The target is ribonuclease P protein subunit p14 from jawed vertebrates, part of the enzyme that trims precursor tRNAs. Its binding site spans helices, neighbouring strands and loops.

Target sequence: MPALATTYERIVYKNPSEYHYMKVCLEFQDHGVGLNAAQFKQLLISALKDLFGEVGAALPVDVLTYEEKTLSAILRICSSGLVKLWSSLTLLGSYKGKKCAFRVIQVSPFLLALSGNSRELILD

Starting minibinder, 73 residues: MDEDIEELIEELRFVLEKIRKRLKNEKDGNDWFKENIKQFKQLLKLLLEEYDPEAFEIFEMKFGKIMEEIDHN

Computed backbone of the complex, before any changes:
């Protein structure tokens, strides 16, 4: 059984970030469309499934914050899934027949780089 | 070449072809899709230049023309 402490130290040293964080908002062409947190999460899963099938639907995505008034969120995803998530959001064009699009505001391996406070995310 | 890099490159090929086909079919003045494509390119730059420069070199060699086509739409 090889490996032991030396292998773990090198892997940890060479992988500086396990996760990436995305600050996003969802915009609808028509005003007054609302989603609660569960609906927002299902939209993310549907977008992933539409592009990548069941592999995308199985990708763990955490919604760390969600503001219903602005339809904005901070998402967490393992770094290996970032391309899948971002591309799925890029290609999304509708929700329940209503034209919409995600806007990706920031992407960072550090949560604090996104101004970490949901109040600040709401201010514009 | 790492298997992880090869998987990333294959995934990027798939995504870029989907984007290219969508751009051919959505020729209009709607800026939402074009803005999302611009942001996606910024993601690729961040991921490839800052976290895996070897993958960035391979990506530029394999996909530079497709990226220019996407930029022109």
């Amino acid at each position: 059984m090889p490996a032991l402490a030396t292998t773990y130290e090198r892997i940890v040293y060479k992988n500086p970030s396990e996760y990436h964080y995305m600050k996003v908002c969802l915009e609808f062409q028509d005003h007054g469309v609302g989603l609660n947190a569960a609906q927002f999460k299902q939209l993310l899963i549907s977008a992933l499934k539409d592009l990548f099938g069941e592999v995308g639907a199985a990708l763990p995505v955490d919604v760390l914050t969600y503001e219903e008034k602005t339809l904005s969120a901070i998402l967490r995803i393992c770094s290996s899934g970032l391309v899948k998530l971002w591309s799925s959001l890029t290609l999304l064009g509708s929700y329940k027949g209503k034209k919409c699009a995600f806007r990706v505001i920031q992407v960072s391996p550090f949560l604090l780089a996104l101004s970490g406070n949901s109040r600040e995310l709401i201010l514009d | 070449m790492d298997e992880d890099i090869e998987e990333l490159i294959e995934e990027l090929r798939f995504v870029l072809e989907k984007i290219r086909k969508r751009l051919k079919n959505e020729k209009d003045g709607n800026d939402w899709f074009k803005e999302n494509i611009k942001q996606f390119k910024q993601l690729l730059k961040l991921l490839l230049e800052e976290y895996d420069p070897e993958a960035f070199e391979i990506f530029e060699m394999k996909f530079g023309k497709i990226m220019e086509e996407i930029d022109h739409n």

The binder's first helix lies against target Leu51, Phe52, Lys84 and Leu91. Its second covers target Trp86 and reaches the strands around Phe28 and Phe102. All structures and binding changes here come from computational prediction, with nothing measured at the bench. Each candidate modifies the working design, meaning the best so far. Residues belong to the binder unless marked as the target's.

## Candidate 1

Think of p.Arg22Gln with p.Tyr51Asn as a large downgrade to predicted binding. Arg22 touches target Leu91 and hydrogen-bonds to its backbone, while Tyr51 has no steady partner. The variant cannot be placed reliably, leaving the cause open.

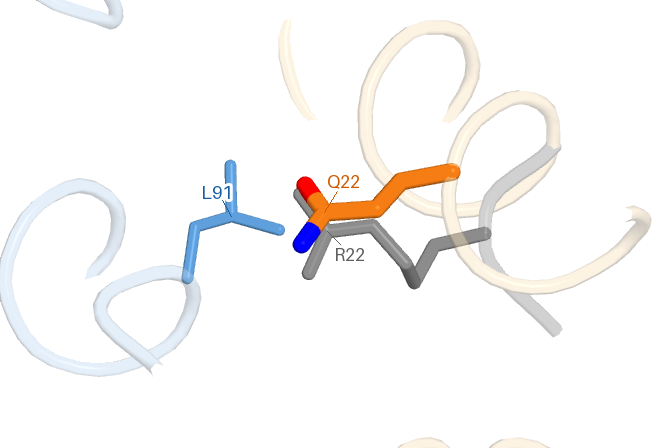
The p.Arg22Gln swap beside target Leu91, with the old side chain gray, the new one orange and the target's residues blue. Each close-up shows one of several predicted models, with close polar atoms joined by dashes; a bond that most other predictions lack is treated as absent in the text.

## Candidate 2

The p.Leu12Asp, p.Ile19Val, p.Gln39Phe variant loses much of its predicted affinity, and its pose is uncertain. Shortening Ile19 may weaken its packing against target Leu91, and aspartate may sit poorly where Leu12 grazes target Val83.

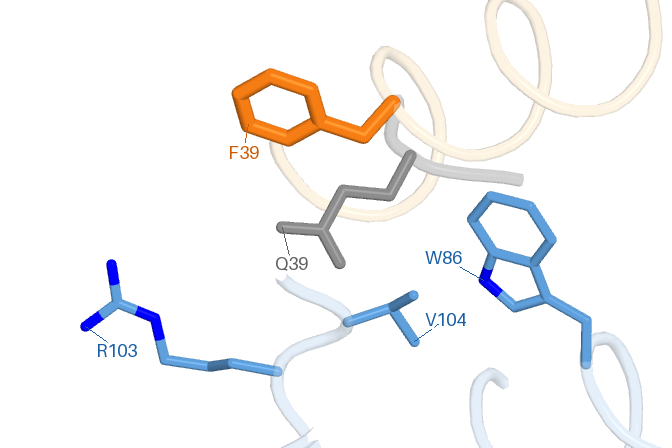
The p.Gln39Phe swap, overlaid on the earlier pose, near target Trp86, Arg103 and Val104.

## Candidate 3

With p.Val15Leu, p.Phe40Tyr and p.Leu43Lys, the modelled complex seems far more loosely bound. Originally, Val15 meets target Phe52 and Ser87, while Phe40 and Leu43 cover target Trp86. Burying lysine's charge there could be costly, though no dependable structure confirms it.

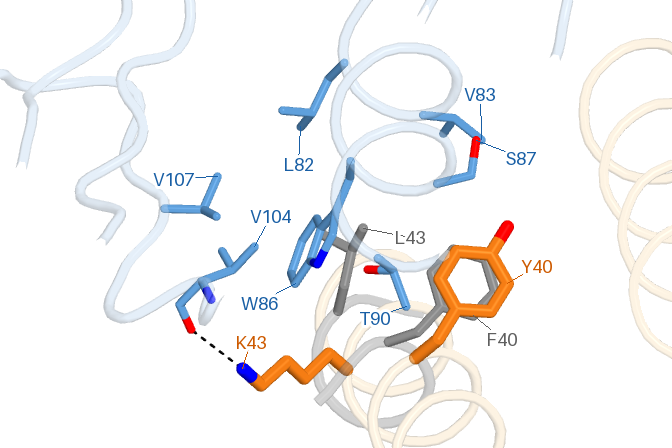
The p.Leu43Lys and p.Phe40Tyr swaps near target Leu82, Trp86 and Ser87.

## Candidate 4

Think of p.Glu11Tyr with p.Leu47Asn as a severe setback for computed binding. Tyrosine cannot reproduce Glu11's salt bridge to target Lys84, and asparagine puts a polar group where Leu47 meets target Leu82. Any replacement contacts remain unresolved.

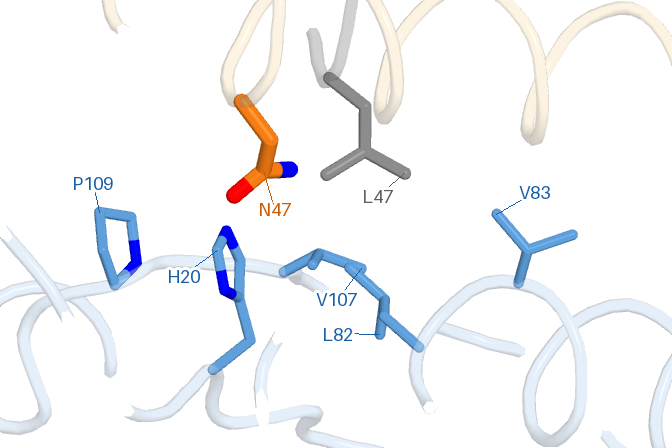
The p.Leu47Asn swap, overlaid on the earlier pose, near target Leu82 and Val83.

## Candidate 5

The p.Glu11Met, p.Phe14Tyr, p.Gln39Trp variant roughly keeps its predicted affinity. In a shifted pose, Met11 trades the salt bridge for broader packing on target Phe52, Val83 and Lys84. Tyr14 adds a hydrogen bond to target Leu51's backbone, and Trp39 replaces glancing contacts with packing against target Trp86, Gln106 and Leu121. Gains and losses may cancel, and the swaps are dropped.

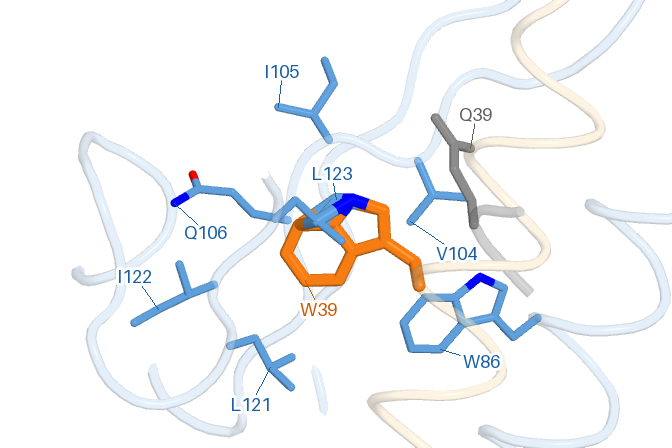
The p.Gln39Trp swap near target Trp86, Gln106 and Leu121.

## Candidate 6

With p.Glu11Gln, p.Asn36Thr and p.Leu47Ala, the predicted complex seems much looser and lacks a clear arrangement. Possible costs include Glu11's salt bridge, Asn36's hydrogen bond to target Phe102's backbone, and Leu47's packing against target Leu82.

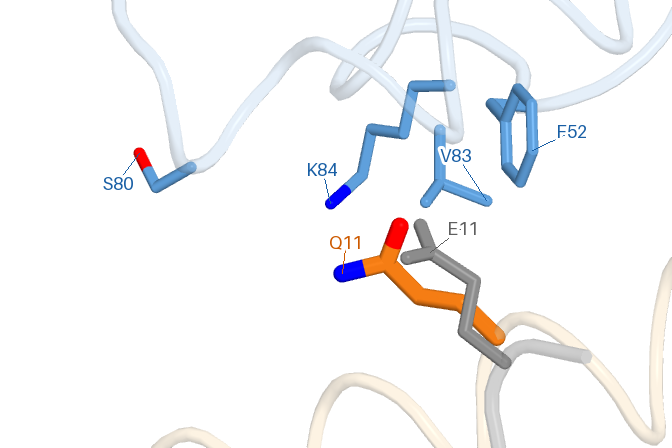
The p.Glu11Gln swap near target Phe52, Val83 and Lys84.

## Candidate 7

Think of p.Leu8Phe, p.Glu11Gln and p.Leu46Pro as a downgrade to modelled binding. Leu8 only brushes the target and Leu46 has no stable contact, but Glu11's charge is lost and proline may distort the second helix. The pose is too uncertain to check.

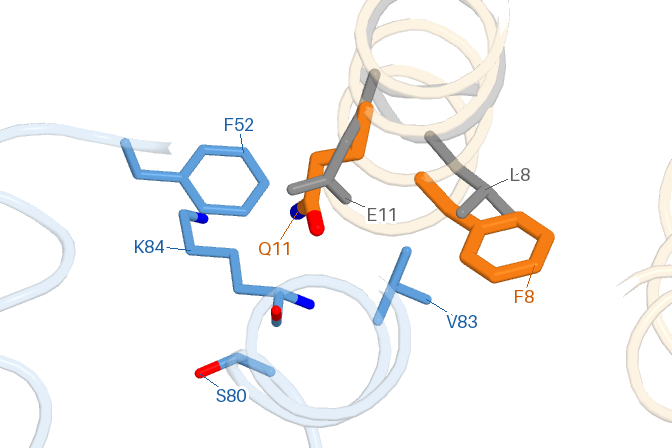
The p.Glu11Gln and p.Leu8Phe swaps near target Val83 and Lys84.

## Candidate 8

The p.Leu12Val, p.Arg22Tyr, p.Tyr51Val variant retains about the same computed affinity. Tyr22 still rests on target Leu91 without arginine's hydrogen bond, suggesting that bond is dispensable. Neither valine makes a lasting target contact. The starting sequence remains the working design.

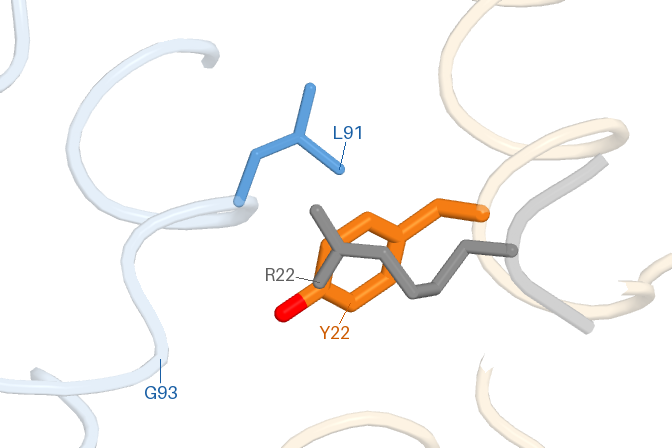
The p.Arg22Tyr swap beside target Leu91 and Gly93.

## Candidate 9

With p.Phe14Tyr and p.Tyr51Met, the modelled complex seems more tightly bound. Tyr14 preserves the ring's packing against target Leu51 and Phe52, while its hydroxyl bonds to that leucine's backbone. Position 51 has no steady contact before or after, making Tyr14 the likelier contributor, though it is not tested alone. Both swaps enter the working design.

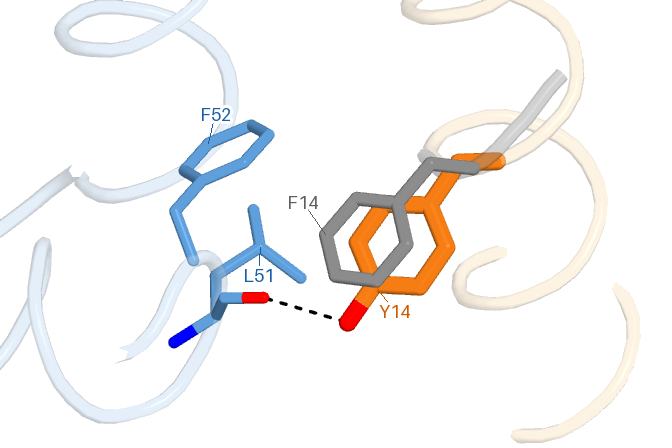
The p.Phe14Tyr swap beside target Leu51 and Phe52.

## Candidate 10

Think of p.Ile19Lys, p.Arg22His and p.Asn36Asp as a major blow to predicted binding. No trustworthy pose emerges. Lysine brings charge to Ile19's hydrophobic contact with target Leu91, which Arg22 also holds, and aspartate may suit target Phe102's backbone less well than asparagine.

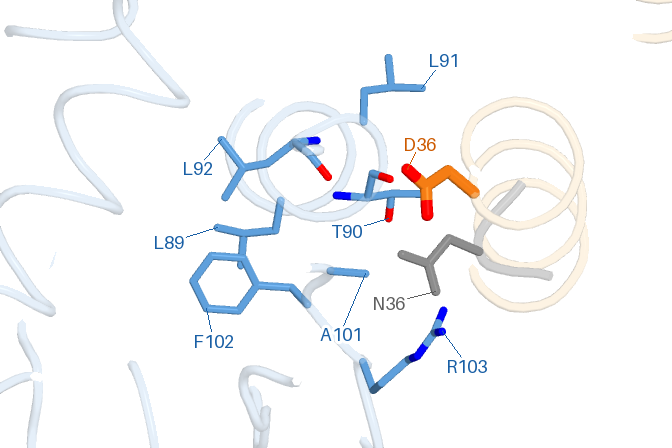
The p.Asn36Asp swap near target Thr90, Phe102 and Arg103.

## Candidate 11

The p.Trp32Phe, p.Phe40Leu, p.Met67Glu variant loses predicted affinity. As the pose shifts, Phe32 keeps target Glu27 and Ala101 but loses Phe28, Gln29 and Cys100. Leu40 gives up target Ser87, and Ile19 leaves target Leu91. Thinner packing plausibly explains the decline, since position 67 stays off the interface.

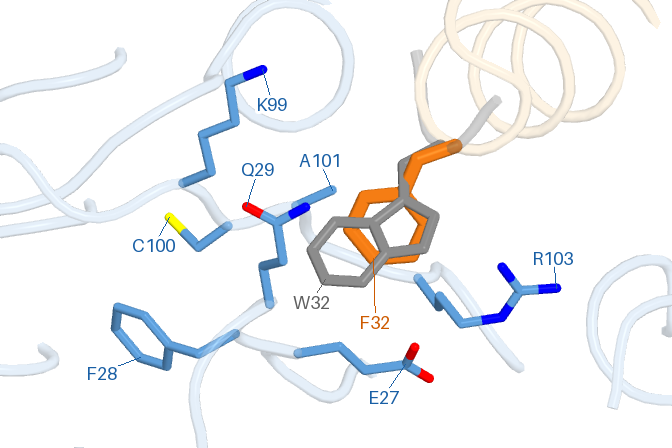
The p.Trp32Phe swap near target Glu27, Phe28 and Ala101.

## Candidate 12

With p.Val15His, p.Ile19Val and p.Arg22Leu, the computed complex seems far looser, with no reliable geometry. Histidine may crowd Val15's place against target Phe52 and Ser87, while the other swaps shorten side chains that reach target Leu91.

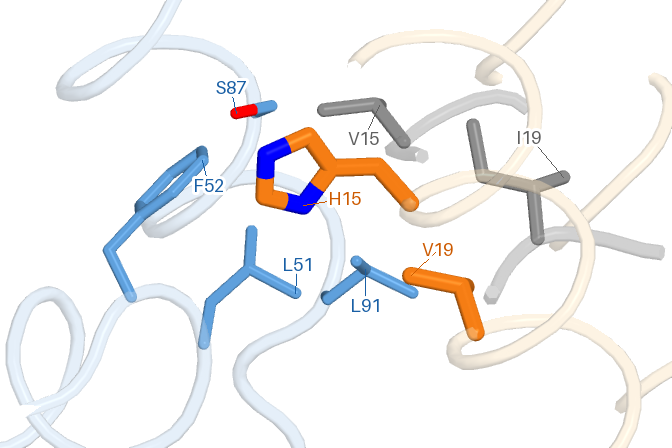
The p.Val15His and p.Ile19Val swaps, overlaid on the earlier pose, near target Phe52, Ser87 and Leu91.

## Candidate 13

Think of p.Tyr14Arg with p.Phe40Met as a steep downgrade to expected binding. Aromatic rings disappear from two target patches, Leu51 with Phe52 and Trp86 with Ser87. This may loosen both helices, but the variant's placement is unresolved.

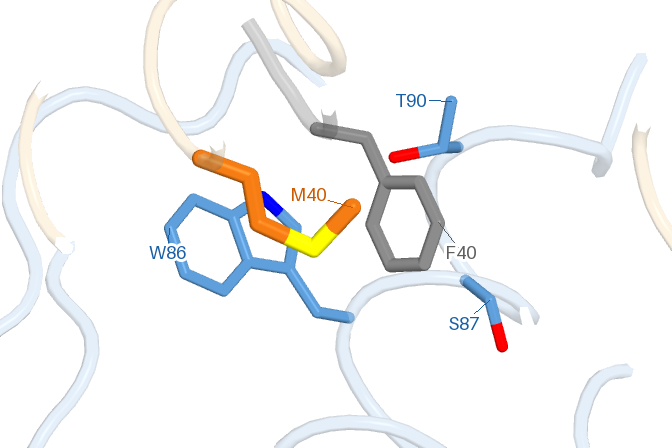
The p.Phe40Met swap near target Trp86, Ser87 and Thr90.

## Candidate 14

The p.Trp32Phe, p.Phe40Asn, p.Leu43Phe variant gains predicted affinity. The binder shifts, and where Phe40 offered only packing, Asn40 hydrogen-bonds to target Trp86, Thr90 and the backbone of Phe102 and Val104. An amide both donates and accepts such bonds, which may suit this partly polar patch. Position 43 moves from target Thr6 and Trp86 to the stretch from Val104 to Val107.

Phe32 keeps the tryptophan's partners this time, unlike in candidate 11, so its fit apparently depends on the accompanying swaps. All three join the working design.

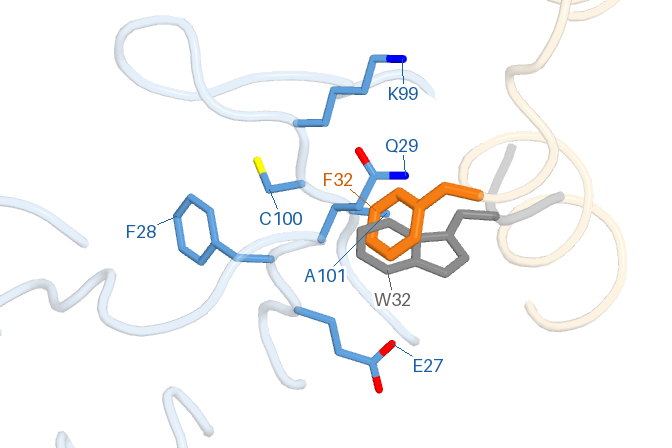
The p.Trp32Phe swap near target Phe28, Gln29 and Cys100.

## Candidate 15

With p.Leu12Ile, p.Asn30Ser and p.Asn36Pro, the modelled complex seems tighter. Pro36 gives up the bond to target Phe102 and leans on target Arg103. In the shifted pose, Phe32 gains a backbone hydrogen bond to that arginine and touches target Lys99, while Phe33 moves from target Leu91 to Gly93. Ile12 and Ser30 lack steady partners, so the benefit may come from repositioning. All three swaps carry forward.

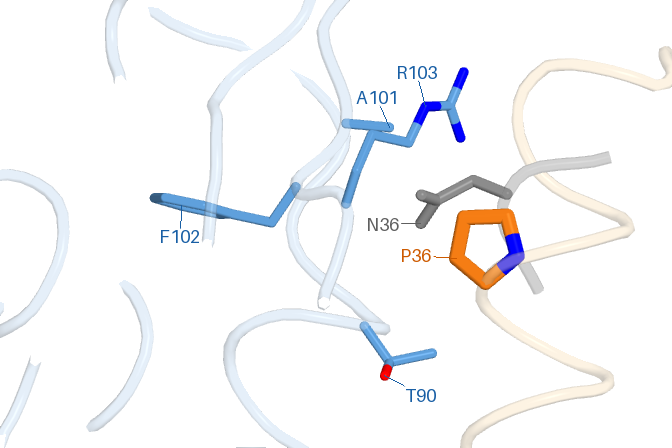
The p.Asn36Pro swap near target Ala101, Phe102 and Arg103.

## Candidate 16

Think of p.Val15Ile, p.Phe43Leu and p.Met51Ala as a step down in predicted binding. In the working design, Phe43 now spans target Leu82, Val83 and Trp86, whereas leucine reaches only the tryptophan. That loss may outweigh Ile15's added contact with target Phe52.

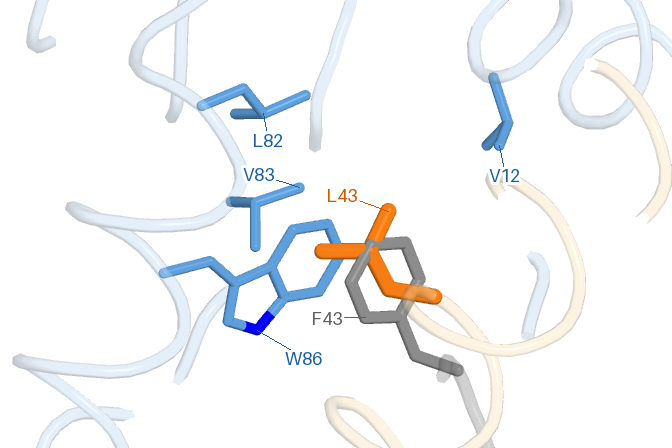
The p.Phe43Leu swap near target Leu82, Val83 and Trp86.

## Candidate 17

The p.Ile19Phe, p.Phe32Pro, p.Glu50Gln variant loses computed affinity. Pro32 forfeits the ring's broad packing across the target strands and the backbone bond to target Arg103. New contacts from Phe19 to target Ser87 and Thr90, and from Gln50 to target Glu9, apparently fail to compensate.

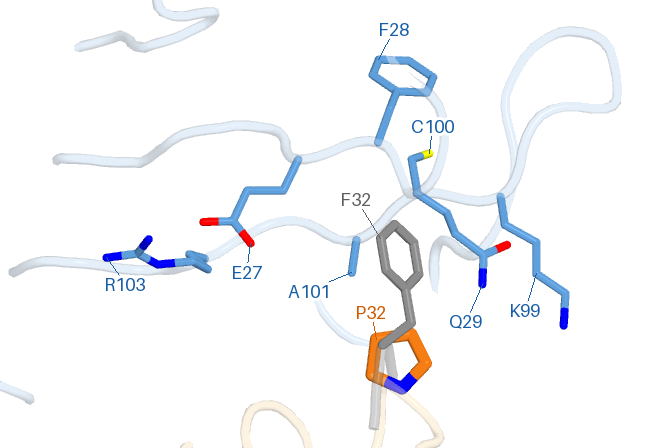
The p.Phe32Pro swap near target Phe28, Ala101 and Arg103.

## Candidate 18

With p.Phe33Met, p.Asn40Phe and p.Glu50Met, the predicted complex seems more loosely bound. Position 33 exchanges target Gly93, Lys99 and Ala101 for Leu91. Phe40 adds target Ser87 and Met50 reaches target Arg119, but the pose shifts, separating Gln39 from target Trp86 and Lys18 from target Leu91. These scattered losses may explain the decline.

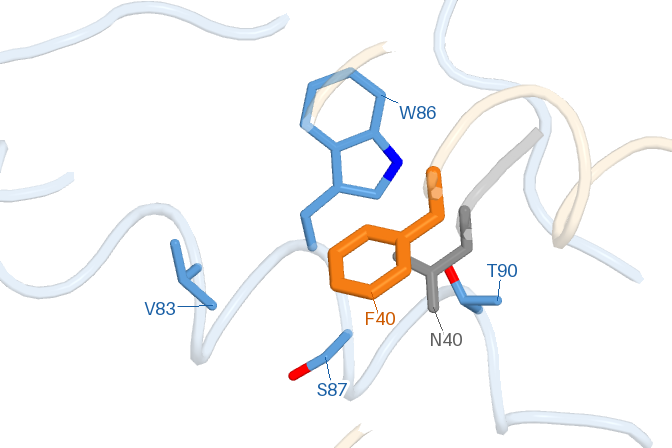
The p.Asn40Phe swap near target Trp86, Ser87 and Thr90.

## What the target wants

Candidate 15 is the overall best, with far better predicted binding than the start. It carries p.Leu12Ile, p.Phe14Tyr, p.Asn30Ser, p.Trp32Phe, p.Asn36Pro, p.Phe40Asn, p.Leu43Phe and p.Tyr51Met.

Final sequence: MDEDIEELIEEIRYVLEKIRKRLKNEKDGSDFFKEPIKQNKQFLKLLLEEMDPEAFEIFEMKFGKIMEEIDHN

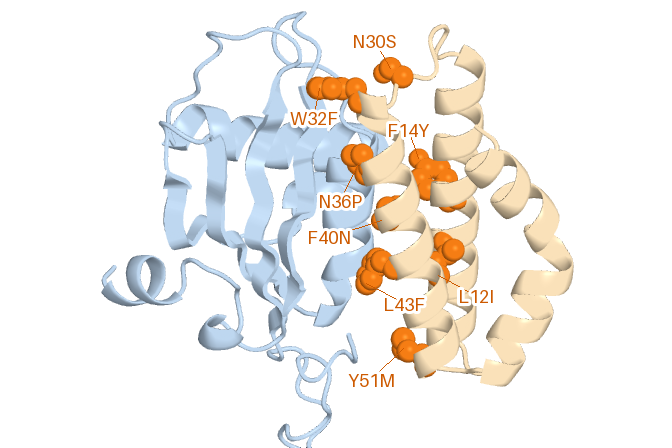
The final complex, with the target pale blue, the binder pale orange and side chains that differ from the start as orange spheres.

Because the swaps come in groups, preferences at single positions are inferences. On the first helix, the predictions favor Tyr14, whose ring and hydroxyl together engage the target's Leu51 and Phe52 patch. Compact hydrophobic Val15 and Ile19 meet target Ser87 and Leu91. Glu11 and Arg22 add polar bonds, though these appear replaceable when packing survives.

On the second helix, the predictions favor aromatic rings at 32 and 33 against the target's strands and loops, and at 43 against target Leu82, Val83 and Trp86. Between them, they favor compact Pro36 beside target Arg103 and small, polar Asn40 beside target Trp86 and Thr90, with Gln39 bonding to target Val104's backbone.

The predictions argue against charges at hydrophobic positions 19 and 43, small or polar replacements for Leu47, proline at 32 or 46, and removing the rings at 14, 32, 33 or 43.